Reshaping a nanobody against an N-acetyltransferase domain

The target is a protein containing an N-acetyltransferase domain. Its site combines the N-terminal stretch with a nearby surface of helix and loop residues, many of them nonpolar.

Target sequence: MASTDEQHLAAPVPELHGDGIRLRMWDADSDADVADWLRGITDPEFQRWNTPLKPVTDLDSARESLRTKARETVEGTSVTYCVVDATSGAVLGSIGLQAIEPVLSVGRVGYWVLPEARGRRVAVRALNLASRWAHTQLRLHRLELGHALGHDASCRVAELCGYRYEGTLRGAMFASGRHDDFRDVHLHGRLATDPVPS

Starting nanobody: QVQLQESGGGLVQAGGSLRLSCAASGNIFGPRSMGWYRQAPGKEREFVAGILIFGNLLYADSVKGRFTISRDNAKNTVYLQMNSLKPEDTAVYYCAVIRVNVRLRKIRADYWGQGTQVTVSS

The two are predicted to dock like this:
Amino acid sequence: MASTDEQHLAAPVPELHGDGIRLRMWDADSDADVADWLRGITDPEFQRWNTPLKPVTDLDSARESLRTKARETVEGTSVTYCVVDATSGAVLGSIGLQAIEPVLSVGRVGYWVLPEARGRRVAVRALNLASRWAHTQLRLHRLELGHALGHDASCRVAELCGYRYEGTLRGAMFASGRHDDFRDVHLHGRLATDPVPS
Amino acid sequence: QVQLQESGGGLVQAGGSLRLSCAASGNIFGPRSMGWYRQAPGKEREFVAGILIFGNLLYADSVKGRFTISRDNAKNTVYLQMNSLKPEDTAVYYCAVIRVNVRLRKIRADYWGQGTQVTVSS
């Protein structure tokens, strides 16, 4: 077994560009990025529909969350992009790919949009861009998107991006900010062989 | 089982270029991190370059700026473009499927190819 632990392990993933947005890595060493990450995760609309496994409640925990995401990306278990307006450079939200099972050629997509960026089709644009990349460059066959039952906006985004409804998973996510409370999940899926949404 | 087959090695004069290829077959499905190692006579095998699942790149300091790793996932093939070759680059070059452990700062090879000889003459 060869050891090369002196090597540079922080190389960034390639940025993605399209439809007026840019997907880049979050930077845990940027105070602005850490603040925007915290703002997104603590937003009341995000928290209404999501209960993170590891709570992010302050700047320190937000920075540690981004460091964890960076480690996962280098190790190949997830990638988490910052969604940026291509013209202004403003942070609009986040989109990521996780739960990658290479043998089964599947991954799960999640995203959120900052309050001021909502209603501008940011989620649709980011999801289409990330989905095309995951299917064509990573060559994942199946992408999954799950959202809390009743989260109609997320359901609409999934459908607009060609993620077909496949079922309701009973008790499949945490609820109410607690890890001993559960809620149902709408599961959507998209295949590499599906028609490209317009 | 994963099978890795290197090609493109040979004899080249210092300052020259070579492009190595590594074709992967067998039980290698979906995205994988891949790398190149080399072993000179009497020396330990050392990491040269890697391309991770999401396309991020790693290089040993001794080759940075001279070597470029790339990948064609449709062909399950990884490439190493070696420019400005030096006699010190003489080695058997091995393709590998790799995993990175960030906390331990280690790169581990799970599968190896048979190797291809690169010889750089003065």

Numbering runs sequentially along each chain, without an antibody scheme. All structures and outcomes here are computed predictions, unverified by measurement. Each trial makes substitutions in the reference, the best binder so far, which stays unchanged unless a variant beats it.

The Phe29Asp + Leu57Phe + Val102Thr + Ile107Ala form of the binder is predicted to grip the target far less tightly. The model cannot place it reliably. In the reference, CDR3's Val102 rests against target Arg71, Val74 and Glu75, while the other replaced residues only graze the target. A polar threonine may suit that spot poorly, but any of the substitutions could be responsible.

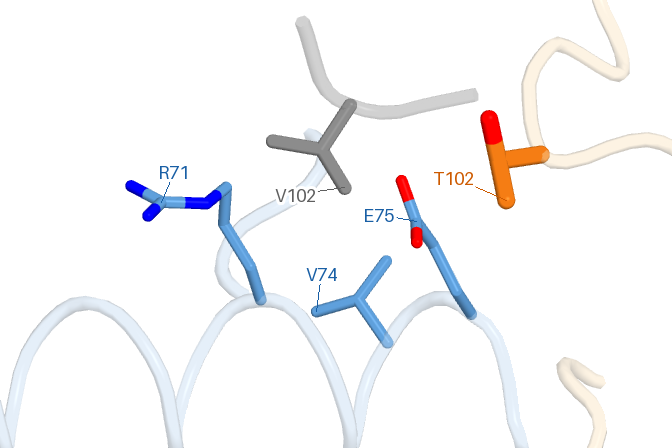
Val102Thr overlaid on the reference pose near target Arg71, Val74 and Glu75, with the old side chain gray, the new one orange and target residues blue. Each close-up shows one of several predicted models, with close polar atoms joined by dashes; the text counts only contacts that most of the models share.

For Pro31Lys + Val100Ile, predicted affinity is compromised. In CDR1, Lys31 keeps the proline's contact with target Pro102 and hydrogen-bonds to target Ser105, but leaves target Leu140. The binder's Ile100 meets target Val74 as the valine did. The pose shifts, and the new hydrogen bond apparently cannot offset the disturbance.

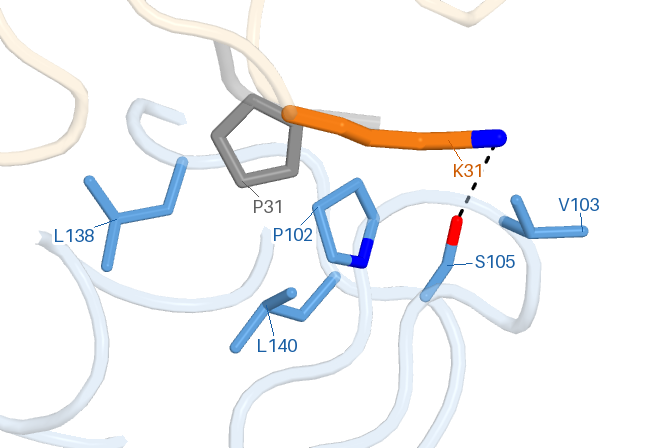
Pro31Lys with target Pro102, Ser105 and Leu140.

Swapped into the reference, Phe54Met + Lys106Arg severely impairs modeled binding. CDR2's Phe54 sits in a largely hydrophobic pocket formed by target Val13, Thr73, Gly76, Ser78, Val79, Ile100, Trp133 and Leu138. Methionine keeps much of this but misses the target's Ile100 and Trp133, suggesting that it fills the space less well. In CDR3, position 106 remains peripheral, and Arg105 gains contact with target Glu6.

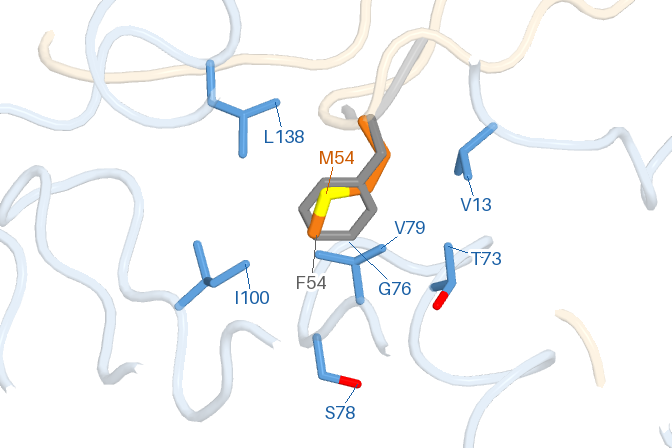
Phe54Met with target Val13, Val79, Ile100 and Leu138.

Modeling suggests that, with Asn56Lys + Leu58Pro, the binder loses much of its affinity. No dependable pose emerges. These CDR2 residues originally lie along the target's N-terminal stretch, Asn56 against Ala11 and Val13, and Leu58 against Leu9. Lysine brings charge to a nonpolar surface and proline restricts the backbone, so either might spoil the fit.

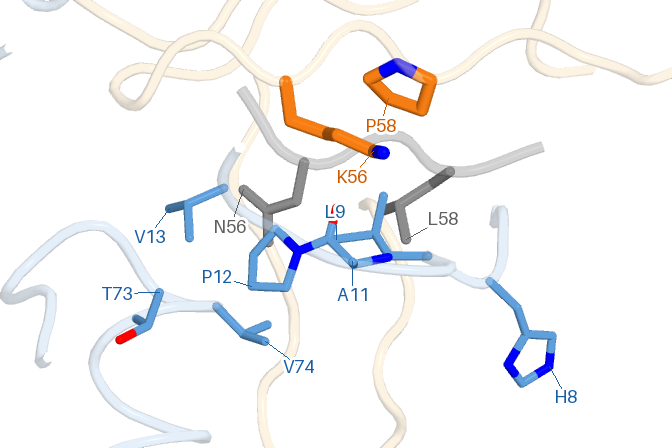
Asn56Lys + Leu58Pro with target Leu9, Ala11 and Val13.

The Ile53Val + Gly55Phe variant is predicted to outperform the reference in binding. Within CDR2, Val53 keeps the contact with target Gly76. Where glycine only brushed target Pro14, Phe55 now covers Pro14, Gln137 and Leu138. Burying this extra surface plausibly outweighs the contacts lost between binder Pro31 and target Pro102, and binder Phe54 and target Val13. Binder Arg105 also reaches target Glu6. Both substitutions enter the reference.

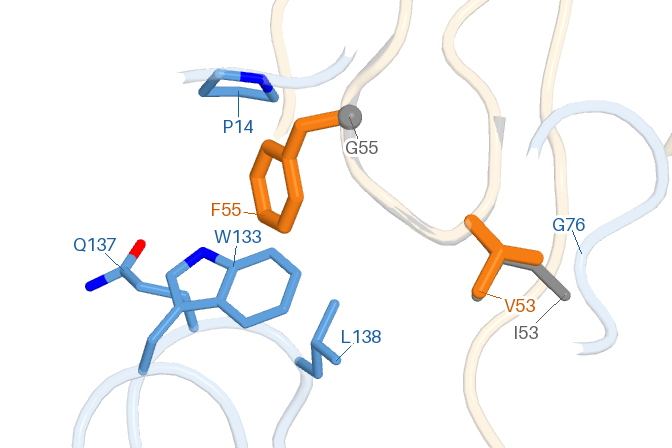
Ile53Val + Gly55Phe with target Pro14, Gly76, Gln137 and Leu138.

The Phe54Leu + Arg103Trp form is expected to hold the target far less tightly. Its placement is uncertain. Replacing CDR3's Arg103 removes a positive charge close to target Arg71, which ought to help, but tryptophan is bulky, and leucine lacks the broad ring that occupied the pocket.

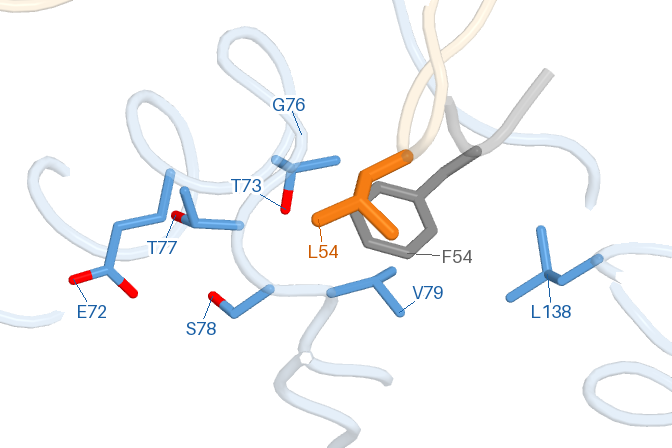
Phe54Leu overlaid on the reference pose near target Thr73, Val79 and Leu138.

For Phe54Met + Leu57Gln + Asn101Glu + Ile107Asp, computed affinity is badly compromised. The model finds no convincing arrangement. Besides losing the pocket ring, the binder trades Ile107, which lay against target Leu9, for a charged residue. It also puts an acid at position 101, near target Glu75. Each is a plausible liability.

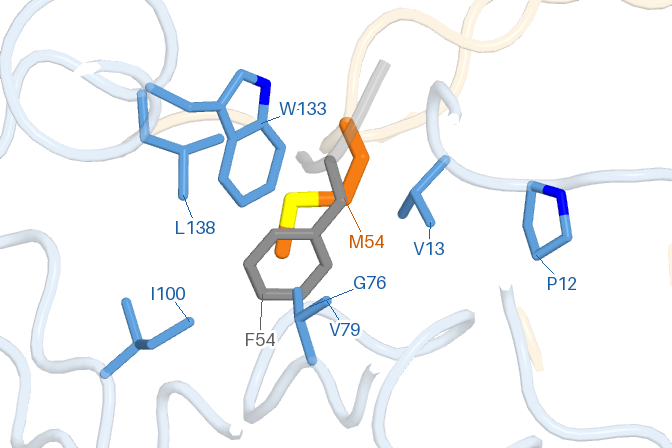
Phe54Met with target Val79, Trp133 and Leu138.

Introduced into the reference, Val53Ser + Arg105Lys greatly weakens predicted binding. The complex has no well-defined pose. Serine removes nonpolar bulk beside target Gly76, while lysine keeps the positive charge but may not reproduce the arginine's salt bridge with target Glu6. This pair cannot tell us which matters more.

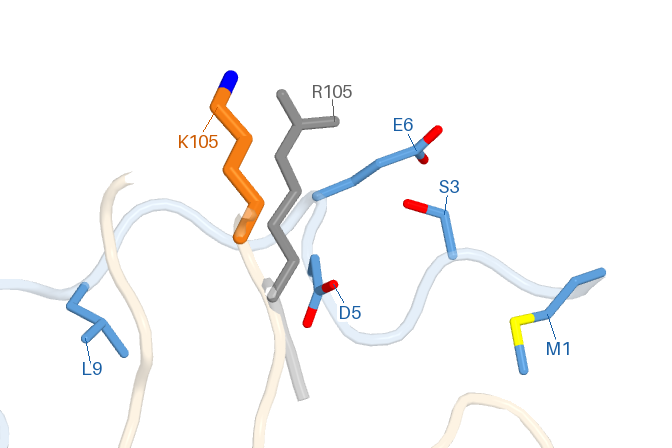
Arg105Lys with target Asp5, Glu6 and Leu9.

With Phe54Asn + Asn56Phe, the model points to a large loss of affinity. It cannot settle on a pose. The exchange puts a polar amide in the hydrophobic pocket and removes binder Asn56's hydrogen bond to the backbone of target Thr73. A ring farther along the loop seems to be no replacement for one at 54.

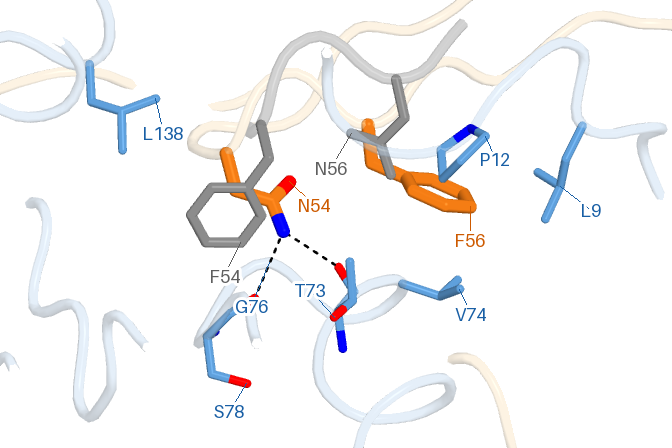
Phe54Asn + Asn56Phe with target Thr73, Val74 and Leu138.

The Val53Gly + Leu104Asn variant's predicted binding falls far below that of the reference. The binder adopts a different pose, with Gly53 only skimming target Glu75 and Gly76. Position 104 in CDR3 has no lasting target contact before or after. Valine may therefore help brace CDR2, although an indirect effect from 104 is possible.

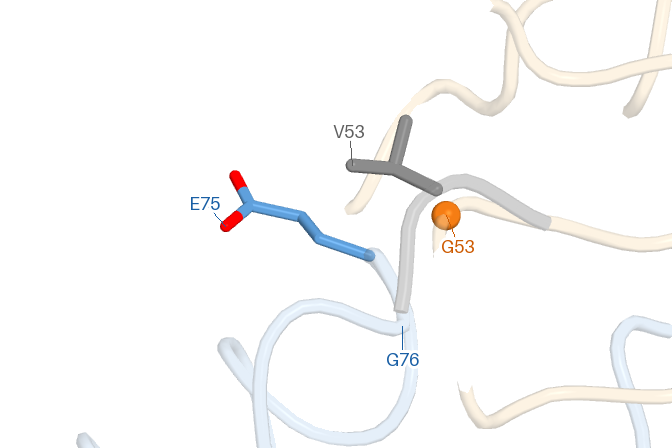
Val53Gly near target Glu75 and Gly76, with the old binder overlaid on the new pose.

The Phe29Tyr + Leu52Arg + Phe54Tyr + Leu57Pro form grips far less tightly in the prediction. No trustworthy pose results. The binder's Phe29 and Leu52 had rested on target Val103 and Val74, respectively. The variant adds polarity or charge at both spots, a hydroxyl in the pocket and a backbone constraint in CDR2, leaving several possible causes.

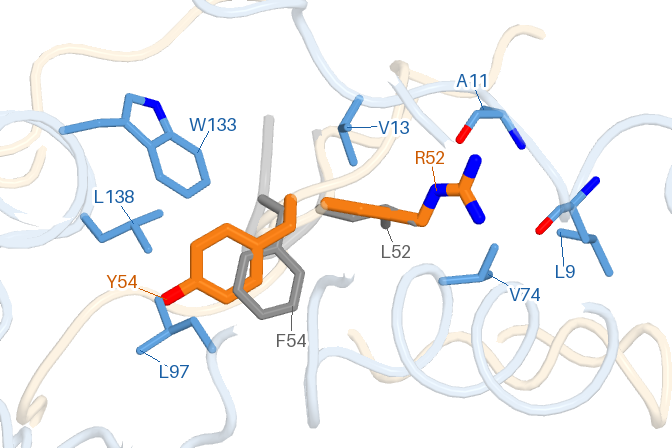
Leu52Arg + Phe54Tyr overlaid on the reference pose near target Val74, Trp133 and Leu138.

For Phe54Ser + Phe55Ile, expected affinity is heavily compromised. The binder's position is unresolved. Both neighboring rings disappear, and a small serine and a branched isoleucine probably cannot cover the surface around target Val79, Pro14 and Leu138 as they did.

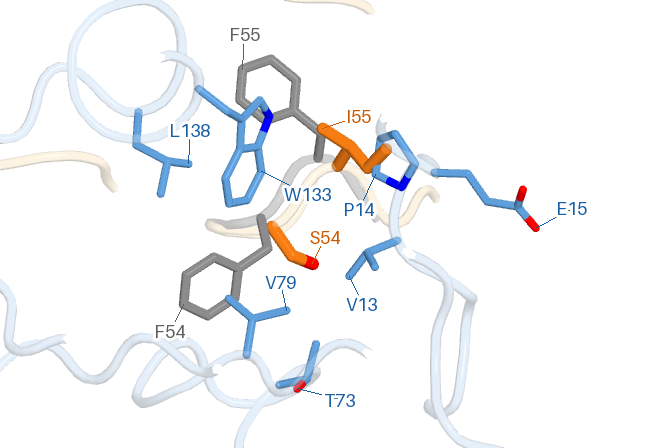
Phe54Ser + Phe55Ile overlaid on the reference pose near target Pro14, Val79 and Leu138.

Placed in the reference, Asn56Ile + Leu57Ile boosts predicted binding. Ile56 gives up the hydrogen bond to target Thr73 but nestles among target Pro12, Val13, Thr73 and Val74. Where leucine merely grazed target Ala11, Ile57 lies against Ala10 and Ala11 and forms backbone hydrogen bonds with them. Binder Tyr59 likewise pairs with the backbone of target His8 and touches Ala10. Isoleucine favors extended conformations, which may help CDR2 line up like a strand. Target Trp133 passes from binder Phe54 to Phe55, and binder Arg105 leaves target Glu6. Both isoleucines are carried forward.

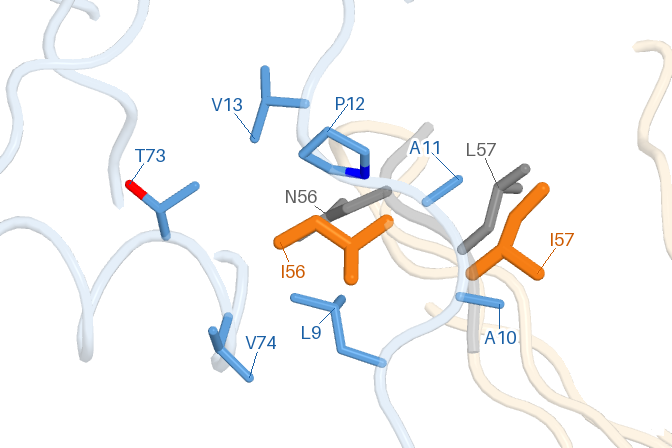
Asn56Ile + Leu57Ile with target Ala10, Ala11, Val13 and Val74.

Modeling suggests that, with Phe29Leu + Tyr59Met + Arg105Lys + Arg108Glu, the binder gains affinity. Met59 preserves the backbone bond to target His8 but loses the contact with Ala10. Leu29 now brushes target Pro102, Val103 and Ser105, Lys105 brushes the target's N-terminus, and position 108 still makes no steady contact. Binder Arg103 no longer presses against target Arg71, possibly easing repulsion, but the contacts do not clearly explain the gain. The whole set joins the reference, showing that Lys105 is acceptable in this setting.

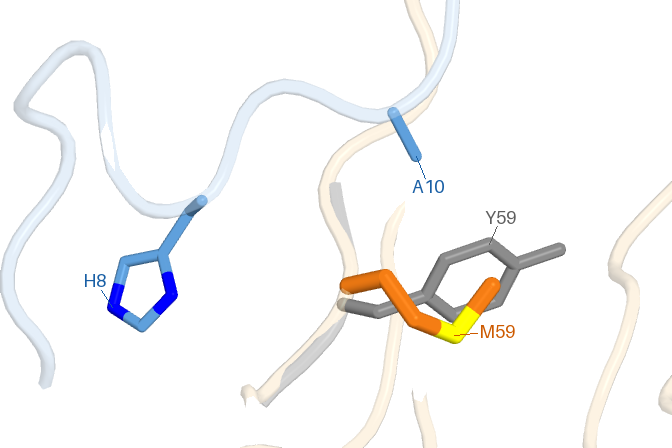
Tyr59Met with target His8 and Ala10.

The Leu52Gly + Leu58Asp variant is predicted to underperform the reference by a wide margin. Gly52 loses the contact with target Val74, while Asp58 still meets target His8. Elsewhere, binder Gly30, Phe55 and Ile57 lose their links to target Ser105, Trp133 and Ala10, respectively. Such scattered losses suggest that one or both leucines help seat the binder.

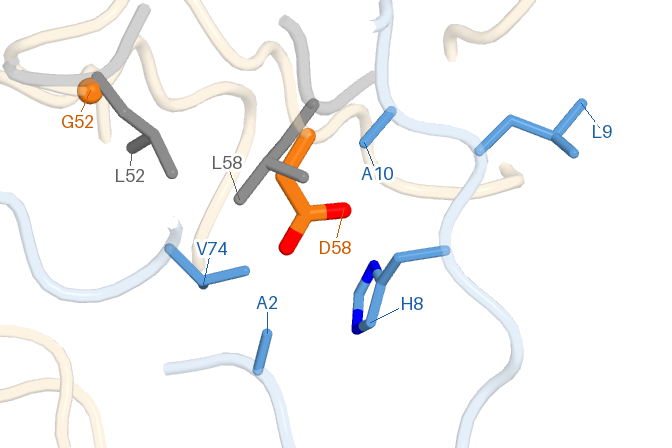
Leu52Gly + Leu58Asp with target His8, Ala10 and Val74.

The Phe54Gln + Leu58Met + Lys105Ser + Ile107Ser form is computed to grip far less tightly. It cannot be positioned with confidence. Glutamine makes the pocket residue polar, and serine replaces Ile107, which lay against target Ala2 and Thr4 and paired with the Ala2 backbone. Weakening two separate anchors could account for the result.

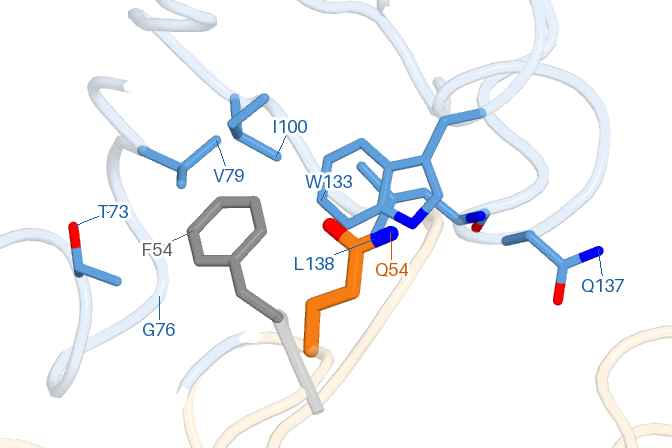
Phe54Gln overlaid on the reference pose near target Thr73, Val79 and Leu138.

The best design overall carries Phe29Leu + Ile53Val + Gly55Phe + Asn56Ile + Leu57Ile + Tyr59Met + Arg105Lys + Arg108Glu. Its predicted binding is far better than the starting nanobody's, and its interface is modeled with confidence.

Final nanobody: QVQLQESGGGLVQAGGSLRLSCAASGNILGPRSMGWYRQAPGKEREFVAGILVFFIILMADSVKGRFTISRDNAKNTVYLQMNSLKPEDTAVYYCAVIRVNVRLKKIEADYWGQGTQVTVSS

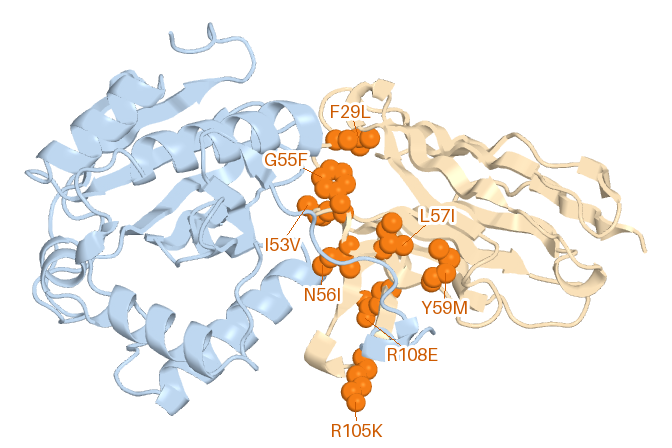
The whole complex, with the target pale blue, the binder pale orange and side chains that differ from the start as orange spheres.

The predictions favor a hydrophobic CDR2 at the heart of this interface. Phenylalanine at binder position 54 occupies the pocket around target Val79 and Leu138, and another at 55 covers target Pro14, Trp133 and Gln137. Leu52 and Val53 supply nonpolar bulk against target Val74 and Gly76. Isoleucines suit 56 and 57, with the backbone at 57 and 59 pairing along the target's N-terminal stretch on either side of Leu58. Around this core, the favored design keeps binder Pro31 against target Leu140, Val100 and Val102 against target Val74, and Ile107 against target Ala2 and Thr4.

The predictions argue against replacing Phe54, shrinking 52 or 53 to glycine, putting proline at 57 or 58, and adding charged or polar side chains at the nonpolar contacts. Because every substitution comes with others, these are patterns across trials, with no single residue's effect isolated.